# Tuning a minibinder against corrinoid adenosyltransferase MMAB

The target is corrinoid adenosyltransferase MMAB, from Sauria.

Target sequence: VPPSRPGSLYSPERGPRSSRSPRIYTRTGDEGFSSTFTGERRPKGDRVFEALGTTDELSSAIGLACELSSEKGHVFVEQLHKVQCMLQDVGSNIATPLSSAREAHLKRTSFSEEPVLELEKWIDRYSEQLPPLRAFILPSGGKSSAALHFSRAVCRRAERCVVPLVQAGEADPNVAKYLNRLSDYLFVLARYAALKEGKEEKIYTKPEP

Starting binder sequence: SSEQLREIREEFAELRQNFFEQLMRLLEGDDEESERLIEWLMYEMAEMERYFEFRMRRAQEQQQ

Predicted starting complex, target first:
């Protein structure tokens, strides 16, 4: 008989189960599965959960950009907070796969085109204040600008995660359109932040030997 | 406006020219750094094409 393992039976306390509703990250998540809003369990590697994770990461990146921008008194911080709210709606749509959704869930999680149009108006206003973009710029221009460039990169990845869901009819096309336009907004805003702080935007030039 | 659309087209044309100039310089290199920078530049150019297409569309809509 193999020897018994060391006799510690203590484990860190796991929270008691007090009331039940599906969560994105339940105990079954430790076994490689999570639940969608409709109660459908899927592997964690599933495109839905990857898109949710990336959307959450995007909101976190924007949160950092908000903090750094607030330190500089930038007027656009309120707009970034609204974007974070819209990203919750993006997540709700992604978490409600159209193929498995009940009609009531679809009503609560639908995503309209109006937020996309709002981003377009914001882009127009900041673009009018920017000098022409005549060369490729590096992510730079102060902490606020750099964080906005980082958020843009995360947004591009989130879009790449969501597009397959839209193509499969599992998410609203307006979600992908929103992420697409959001990356443009973050780019324009990164340039605007650098301009307002009087910071230089570094231009890509191949280093000389 | 018509002036805005023209300015956006000129801006994009200048950026595209810069892209080709930087691409030609990088193609003269044959090290790993140059290869990675080419990938980056190609990706950024594709993103800028999409962005300027949007900008031009918005300017065209504002002419109506």
């Amino acid at each position: 008989v193999p020897p018994s393992r060391p006799g510690s039976l203590y484990s860190p306390e796991r929270g008691p189960r007090s009331s039940r509703s599906p969560r994105i990250y339940t105990r079954t998540g430790d076994e490689g599965f999570s639940s969608t809003f409709t109660g459908e369990r899927r592997p964690k590697g599933d495109r839905v959960f990857e898109a949710l994770g990336t959307t959450d990461e995007l909101s976190s990146a924007i949160g950092l950009a908000c903090e750094l921008s607030s330190e500089k008194g930038h007027v656009f911080v309120e707009q970034l907070h609204k974007v974070q709210c819209m990203l919750q709606d993006v997540g709700s749509n992604i978490a409600t796969p159209l193929s498995s959704a009940r009609e009531a869930h679809l009503k609560r999680t639908s995503f309209s085109e109006e937020p996309v149009l709002e981003l377009e108006k914001w882009i127009d206003r900041y673009s009018e204040q920017l000098p022409p973009l005549r060369a490729f710029i590096l992510p730079s221009g102060g902490k606020s600008s750099a964080a906005l460039h980082f958020s843009r990169a995360v947004c591009r990845r989130a879009e790449r995660c969501v597009v397959p869901l839209v193509q499969a009819g599992e998410a609203d096309p307006n979600v992908a359109k929103y992420l697409n336009r959001l990356s443009d907004y973050l780019f324009v805003l990164a340039r605007y932040a650098a301009l307002k702080e009087g910071k230089e935007e570094k231009i890509y030039t191949k280093p000389e030997p | 406006s018509s002036e805005q659309l023209r300015e956006i087209r000129e801006e994009f044309a200048e950026l595209r020219q810069n892209f080709f100039e930087q691409l030609m310089r990088l193609l003269e290199g044959d090290d790993e750094e140059s290869e990675r920078l080419i990938e980056w530049l190609m990706y950024e150019m594709a993103e800028m094409e999409r962005y300027f297409e949007f900008r031009m569309r918005r300017a065209q809509e504002q002419q109506q």

All structures and binding outcomes described here come from computation, not from experiment.

## 1. What does L15I/E47A do to the starting binder?

This variant ranks higher and becomes the parent sequence, on which the next swaps are made. On the binder's first helix, I15 keeps leucine's contacts with target loop residues L133, A135 and F136 and adds R134. On the second helix, A47 gives up a salt bridge to target R156.

Elsewhere, binder N18 and Y43 gain hydrogen bonds, and binder R50 pairs with target E159. A closer overall fit may outweigh the lost salt bridge, though neither swap is tested alone.

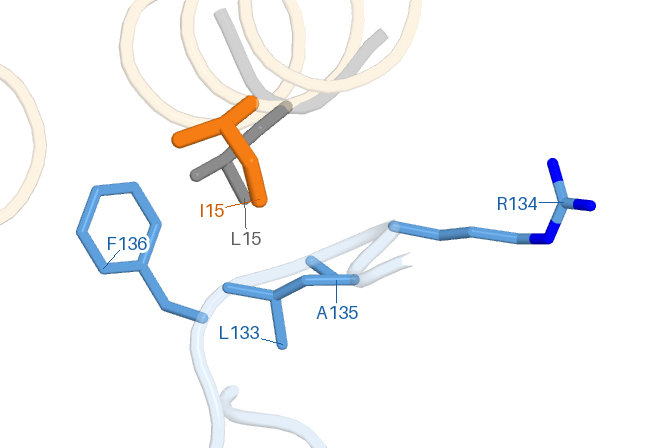
L15I, with the old side chain in gray, the new one in orange, and target L133, R134, A135 and F136 in blue. Dashes in these pictures mark polar contacts in a single prediction; the text counts only contacts that most of the models share.

## 2. How does N18V/F19T/Y43W fare?

It ranks far lower, so the parent sequence stays. V18 loses asparagine's contact with target A135 and its hydrogen bond to the F136 backbone. T19 still meets target F136, but has less nonpolar surface to offer. W43 stays against target R156 while losing tyrosine's hydrogen bond to R160. Any of these losses could contribute.

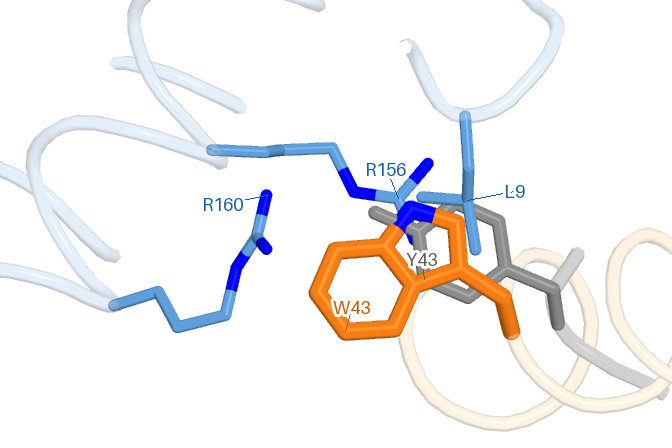
Y43W beside target L9, R156 and R160.

## 3. What happens with Y43F/R55K/R58M?

The model finds this variant much less likely to bind, and it is dropped. It cannot be placed reliably, so only the old contacts offer clues. Phenylalanine lacks the hydroxyl that lets Y43 bond to target R160, and methionine cannot reproduce R58's salt bridges to target E120 and D124. R55 only grazes target S127, making it a weaker suspect.

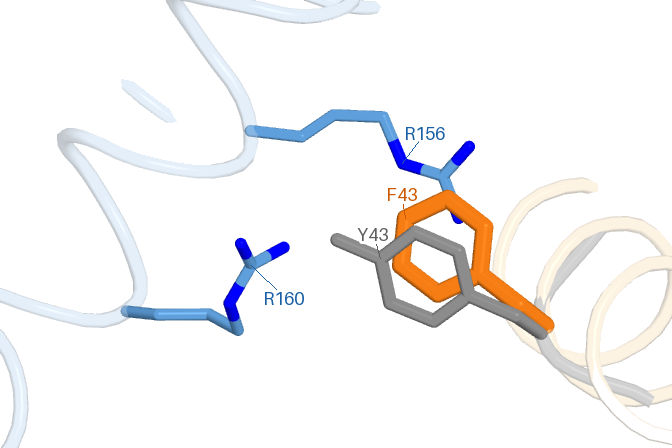
Y43F near target R156 and R160, with the variant laid onto the earlier design's pose.

## 4. Where does W40Y/Y43D land?

It ranks about level with the parent sequence and is not kept. Y40 loses tryptophan's contact with target Y204. D43 trades tyrosine's contacts with target R156 and R160 for a salt bridge to R156. An acid is a natural partner for arginine, so a gain there may offset a loss at position 40, or both effects may be small.

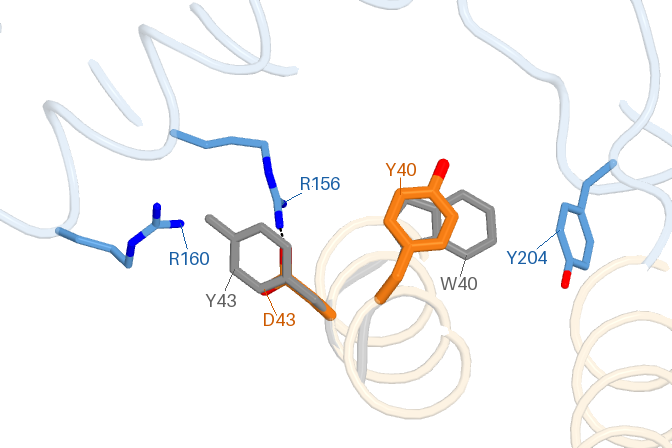
Y43D and W40Y with target R156, R160 and Y204.

## 5. What about Q4R/L26A/Y43D?

The combination is predicted to be advantageous, and all three swaps join the parent sequence. D43 again forms a salt bridge with target R156, this time retaining the backbone hydrogen bond. R4 reaches target E128, whereas glutamine has no lasting partner. The shorter A26 mostly withdraws from target K206, while binder L37 gains contact with both Y204 and K206.

Charge pairing at position 43 with W40 left intact is a plausible explanation, but the credit belongs to the group.

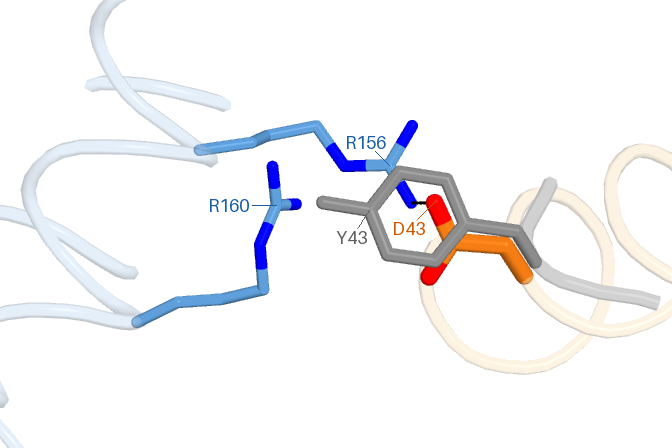
Y43D next to target R156 and R160.

## 6. How does the binder respond to E44M/F54Y?

This pair is predicted to be very damaging and is discarded. No dependable bound structure emerges. In the parent sequence, E44 lies against target F136 and forms salt bridges with R152 and R156, which neutral methionine cannot do. F54 rests on target E120, I123 and R181, where an added hydroxyl might fit poorly. Either swap could be responsible.

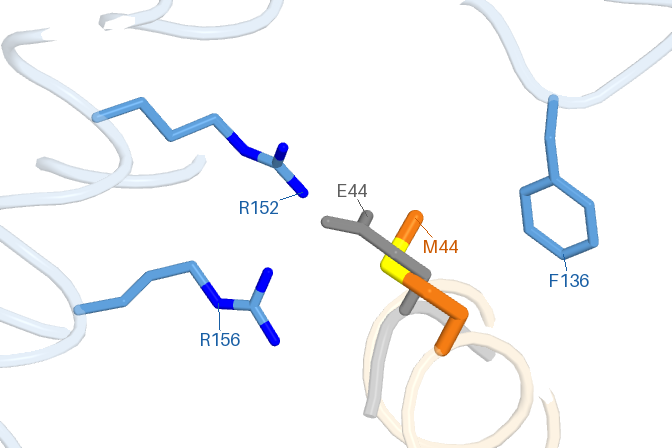
E44M with target F136, R152 and R156, the variant superimposed on the earlier design's pose.

## 7. What comes of E11I/D43F/E44D?

The variant falls far lower in rank and is set aside, with its position on the target unresolved. Isoleucine cannot supply E11's hydrogen bond to the backbone of target L133. F43 removes a charge facing target R156, and D44, though still acidic, has a shorter reach toward R152 and R156. Disturbing these polar anchors together probably costs too much.

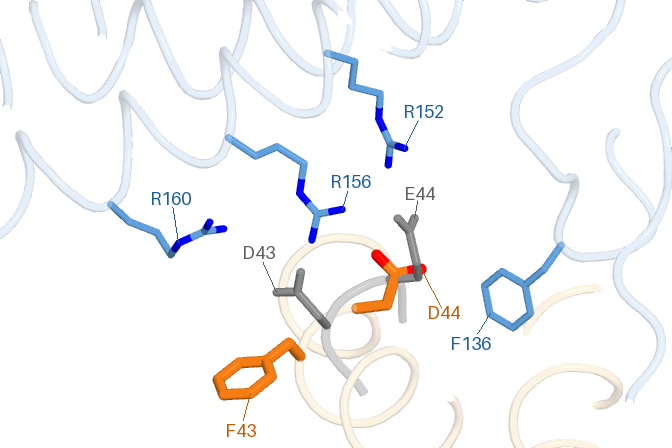
D43F and E44D near target F136, R152, R156 and R160, with the variant placed in the earlier design's pose.

## 8. What is the effect of M45F/F54L?

The swaps are predicted to be tolerated, with no clear gain, and the parent sequence stands. F45 meets target F136 just as methionine does. L54 keeps target E120 and I123 but loses R181. Other contacts disappear too, including the salt bridge from binder R50 to target E159. The new ring at position 45 might compensate, although the contacts do not establish that.

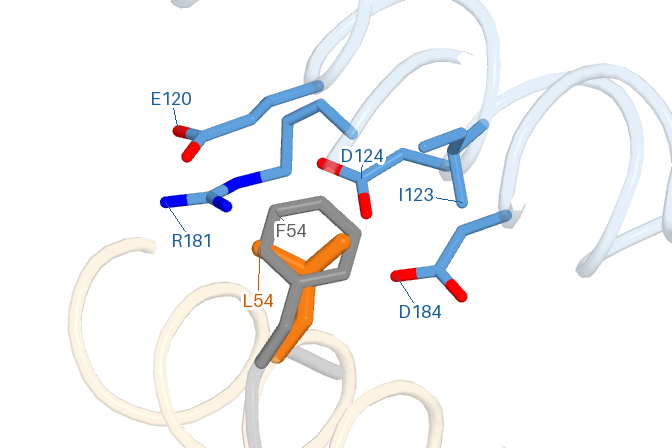
F54L among target E120, I123, D124, R181 and D184.

## 9. How does L37Q/Y51W compare?

By the model it is less likely to bind, so neither swap stays. The polar Q37 holds on to target K206 but loses Y204. W51 retains target D184 and V188 and picks up I123, at the expense of F187 and a hydrogen bond to S127. Tyrosine may suit this helical surface better than the bulkier tryptophan, or the cost may lie in losing leucine at position 37.

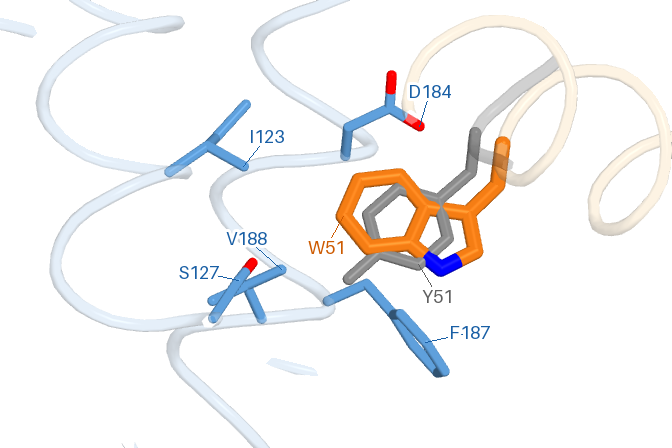
Y51W with target I123, S127, D184, F187 and V188.

## 10. What does E14V/N18F change?

The pair ranks higher and is carried into the parent sequence. V14 stays against target R134 without glutamate's salt bridge. F18 gives up asparagine's hydrogen bond to the target backbone, but spreads from A135 to the aromatic F136 and Y204. Binder W40 also gains contact with target F136 and L138.

A larger hydrophobic cluster appears to repay the lost polar bonds, although the two swaps' contributions cannot be separated.

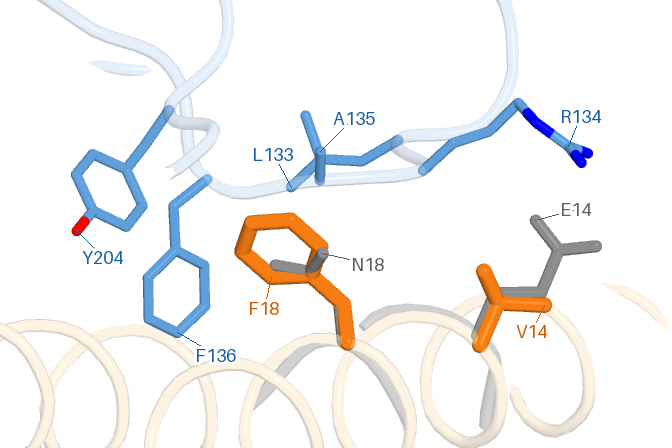
N18F and E14V alongside target L133, R134, A135, F136 and Y204.

## 11. Where does R36A/L37E/W40Y rank?

It ranks lower than the new parent sequence and goes no further. Position 36 has no stable target contact before or after. E37 loses leucine's hold on target Y204 and K206, and Y40 loses all of tryptophan's contacts with target F136, L138 and Y204. Binder I15 and F18 also slip off target A135, suggesting that the whole hydrophobic cluster loosens.

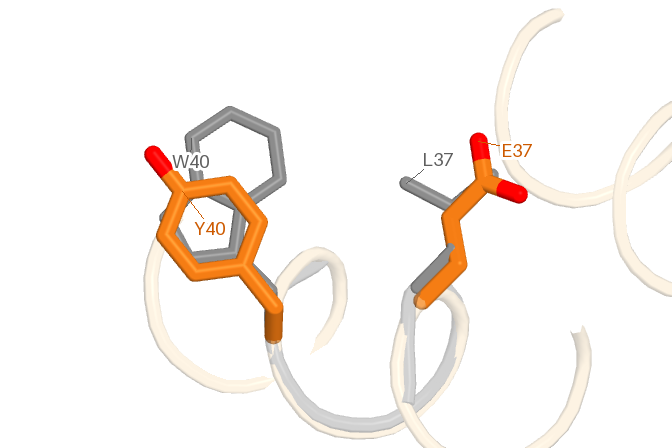
W40Y and L37E, with the old binder laid onto the new pose and no target residue close enough to draw.

## 12. How does E33D/W40Y/F54L turn out?

This set is predicted to be highly damaging and is rejected. The model gives no trustworthy placement for it. In the parent sequence, E33 has no regular target partner, whereas W40 contacts target F136, L138 and Y204, and F54 contacts target E120, I123 and R181. Shrinking both aromatic residues may weaken two separate parts of the interface at once.

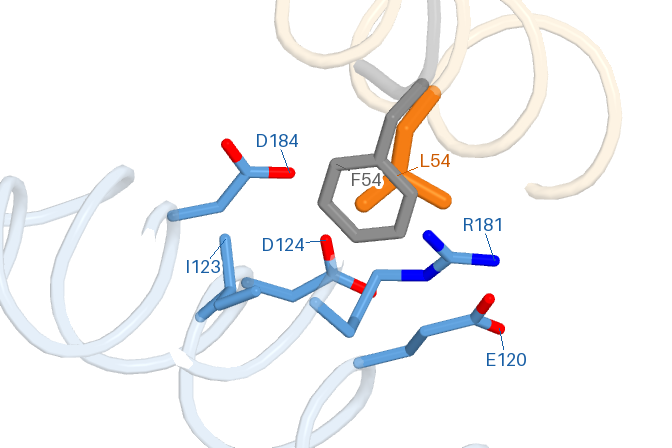
F54L shown against target E120, I123, D124, R181 and D184.

## 13. What does L37E/W40Y do with R36 left in place?

Binding becomes far less likely, by the model, and the parent sequence is unchanged. Both new side chains again lose their hold on the target. The binder also shifts: its E11 loses the hydrogen bond to target L133, and its I15 leaves R134 and A135.

The drop is larger than in variant 11, which also carries R36A. Since binder R36 has no lasting target contact in the parent sequence, the contacts do not explain why that swap matters.

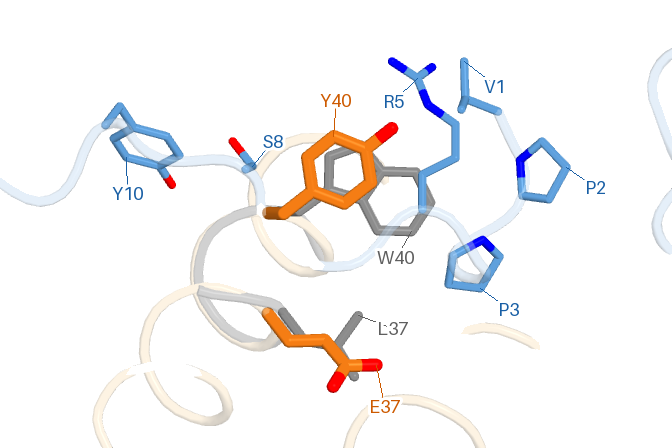
W40Y and L37E with target V1, P2, P3, R5, S8 and Y10, the old binder overlaid on the new pose.

## 14. What follows from E44I/A47L?

The result ranks much lower and is not adopted. Its bound arrangement is uncertain, but isoleucine cannot keep E44's salt bridge to target R152. Leucine also adds nonpolar bulk where A47 only brushes target R152 and R156. Every variant that alters E44 has dropped sharply, which points to a need for this glutamate, although each carries other swaps too.

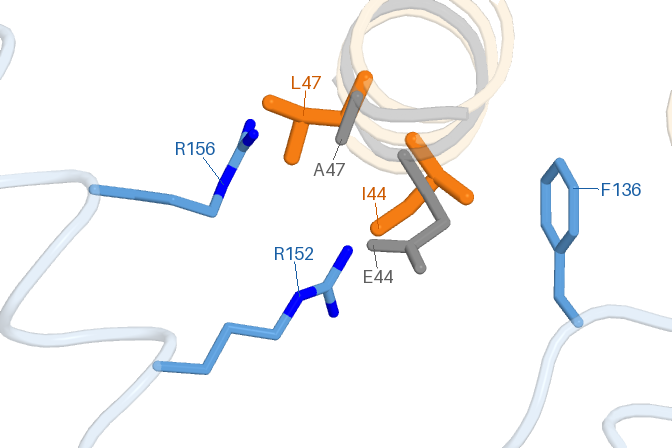
E44I and A47L beside target F136, R152 and R156, with the variant mapped onto the earlier design's pose.

## 15. How does R36A/L37E fare with W40 retained?

It is predicted to be damaging, so the parent sequence remains. A36 stays out of contact, while E37 loses target Y204 and K206 and forms no salt bridge with that lysine. Binder W40 also loses target L138. Every variant with a polar replacement for L37 ranks lower, suggesting that this spot calls for nonpolar contact despite the nearby charge.

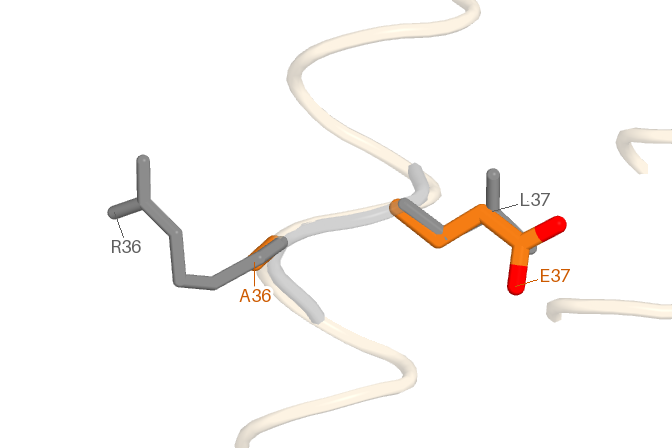
L37E and R36A, with the old binder superimposed on the new pose and no target residue near enough to show.

## 16. What happens with Q22N/W40Y?

The model finds this variant about as likely to bind as the parent sequence, which is retained. N22 preserves glutamine's contact with target Y204. This time Y40 stays on target F136 and Y204, losing only L138. Tyrosine can apparently stand in for tryptophan in some settings, perhaps helped here by having both F18 and L37 on the binder.

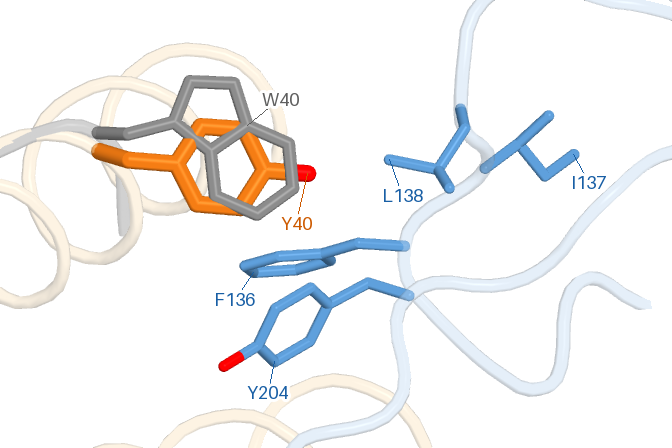
W40Y near target F136, I137, L138 and Y204.

## 17. And what about W40Y/F54L?

Together these swaps rank far lower and are left behind. Y40 loses its target contacts, and L54 keeps only target E120, letting go of I123 and R181. Binder I15 and F18 also lose target A135.

A large drop like that of variant 12 therefore occurs without E33D. Each swap is tolerated in other company, F54L on an earlier parent sequence, so the binder may cope with one weakened aromatic anchor but not two.

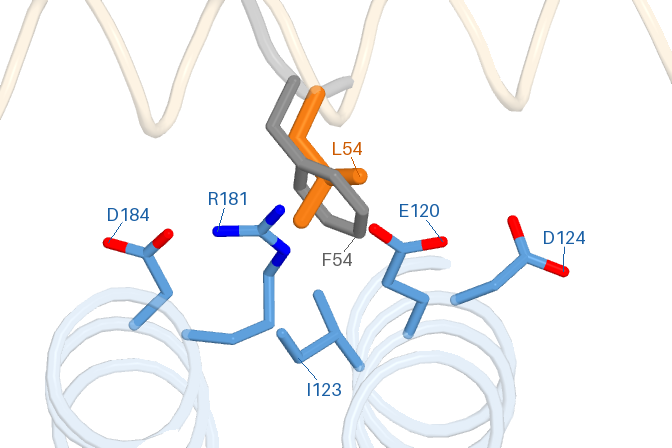
F54L and target residues E120, I123, D124, R181 and D184.

## 18. What is the effect of R36A/M48L?

This pair is predicted to be tolerated, ranking about the same as the parent sequence without replacing it. A36 again has no target partner. L48 keeps methionine's contacts with target F136 and F187 and adds L133, while binder I15 loses F136 and binder F18 loses Y204. These changes may cancel out. The result also makes L37E the likelier cause of the drop in variant 15.

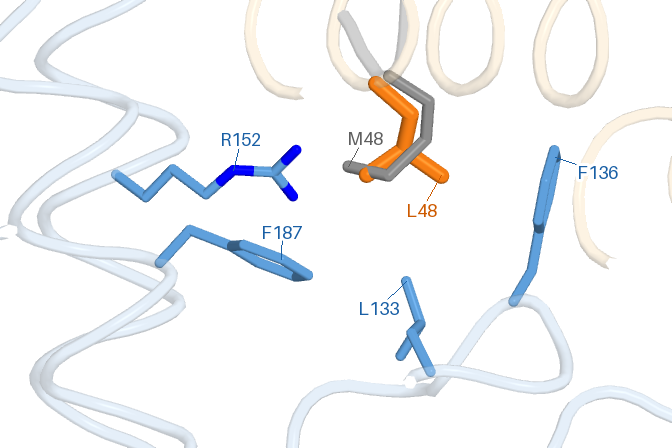
M48L with target L133, F136, R152 and F187, the old binder laid onto the new pose.

## What this target wants from a binder

The best design is variant 10, which ranks far higher than the start and has a confidently predicted interface. It carries Q4R/E14V/L15I/N18F/L26A/Y43D/E47A.

Final binder sequence: SSERLREIREEFAVIRQFFFEQLMRALEGDDEESERLIEWLMDEMAAMERYFEFRMRRAQEQQQ

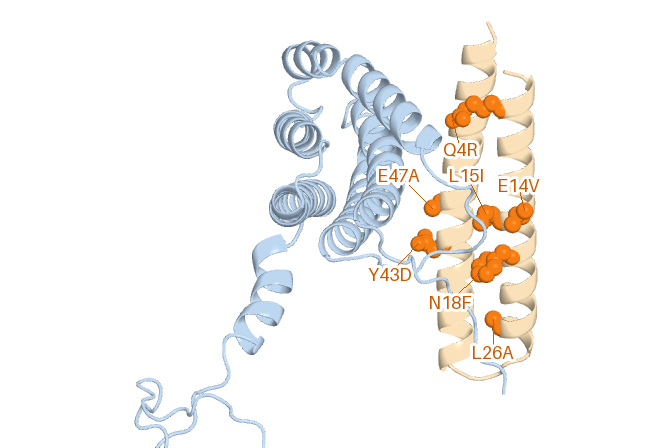
The whole final complex, with the target in pale blue, the binder in pale orange and side chains that differ from the start as orange spheres.

The predictions favor a broad hydrophobic surface against the target's loops. Binder I15, F18, F19, W40, L41, M45 and M48 gather around target F136, while F18, Q22, L37 and W40 meet target Y204. Alongside them, binder V14 touches target R134, and binder E11 hydrogen-bonds to the L133 backbone.

Against the target's helices, the predictions favor complementary charges and aromatic rings. The binder's acidic D43 and E44 pair with target R156 and R152. Its R50 pairs with target E159, R57 with E120, and R58 with E120 and D124. Binder Y51 covers target D184, F187 and V188, and binder F54 covers E120, I123 and R181.

Because the swaps always come in groups, rules for single positions remain inferences. Binder positions 45 and 48 appear to accept other hydrophobic side chains, and the salt bridges from positions 14 and 47 seem dispensable. The predictions favor keeping glutamate at 44 and a nonpolar residue at 37, and they weigh against removing several polar anchors at once or shrinking W40 and F54 together.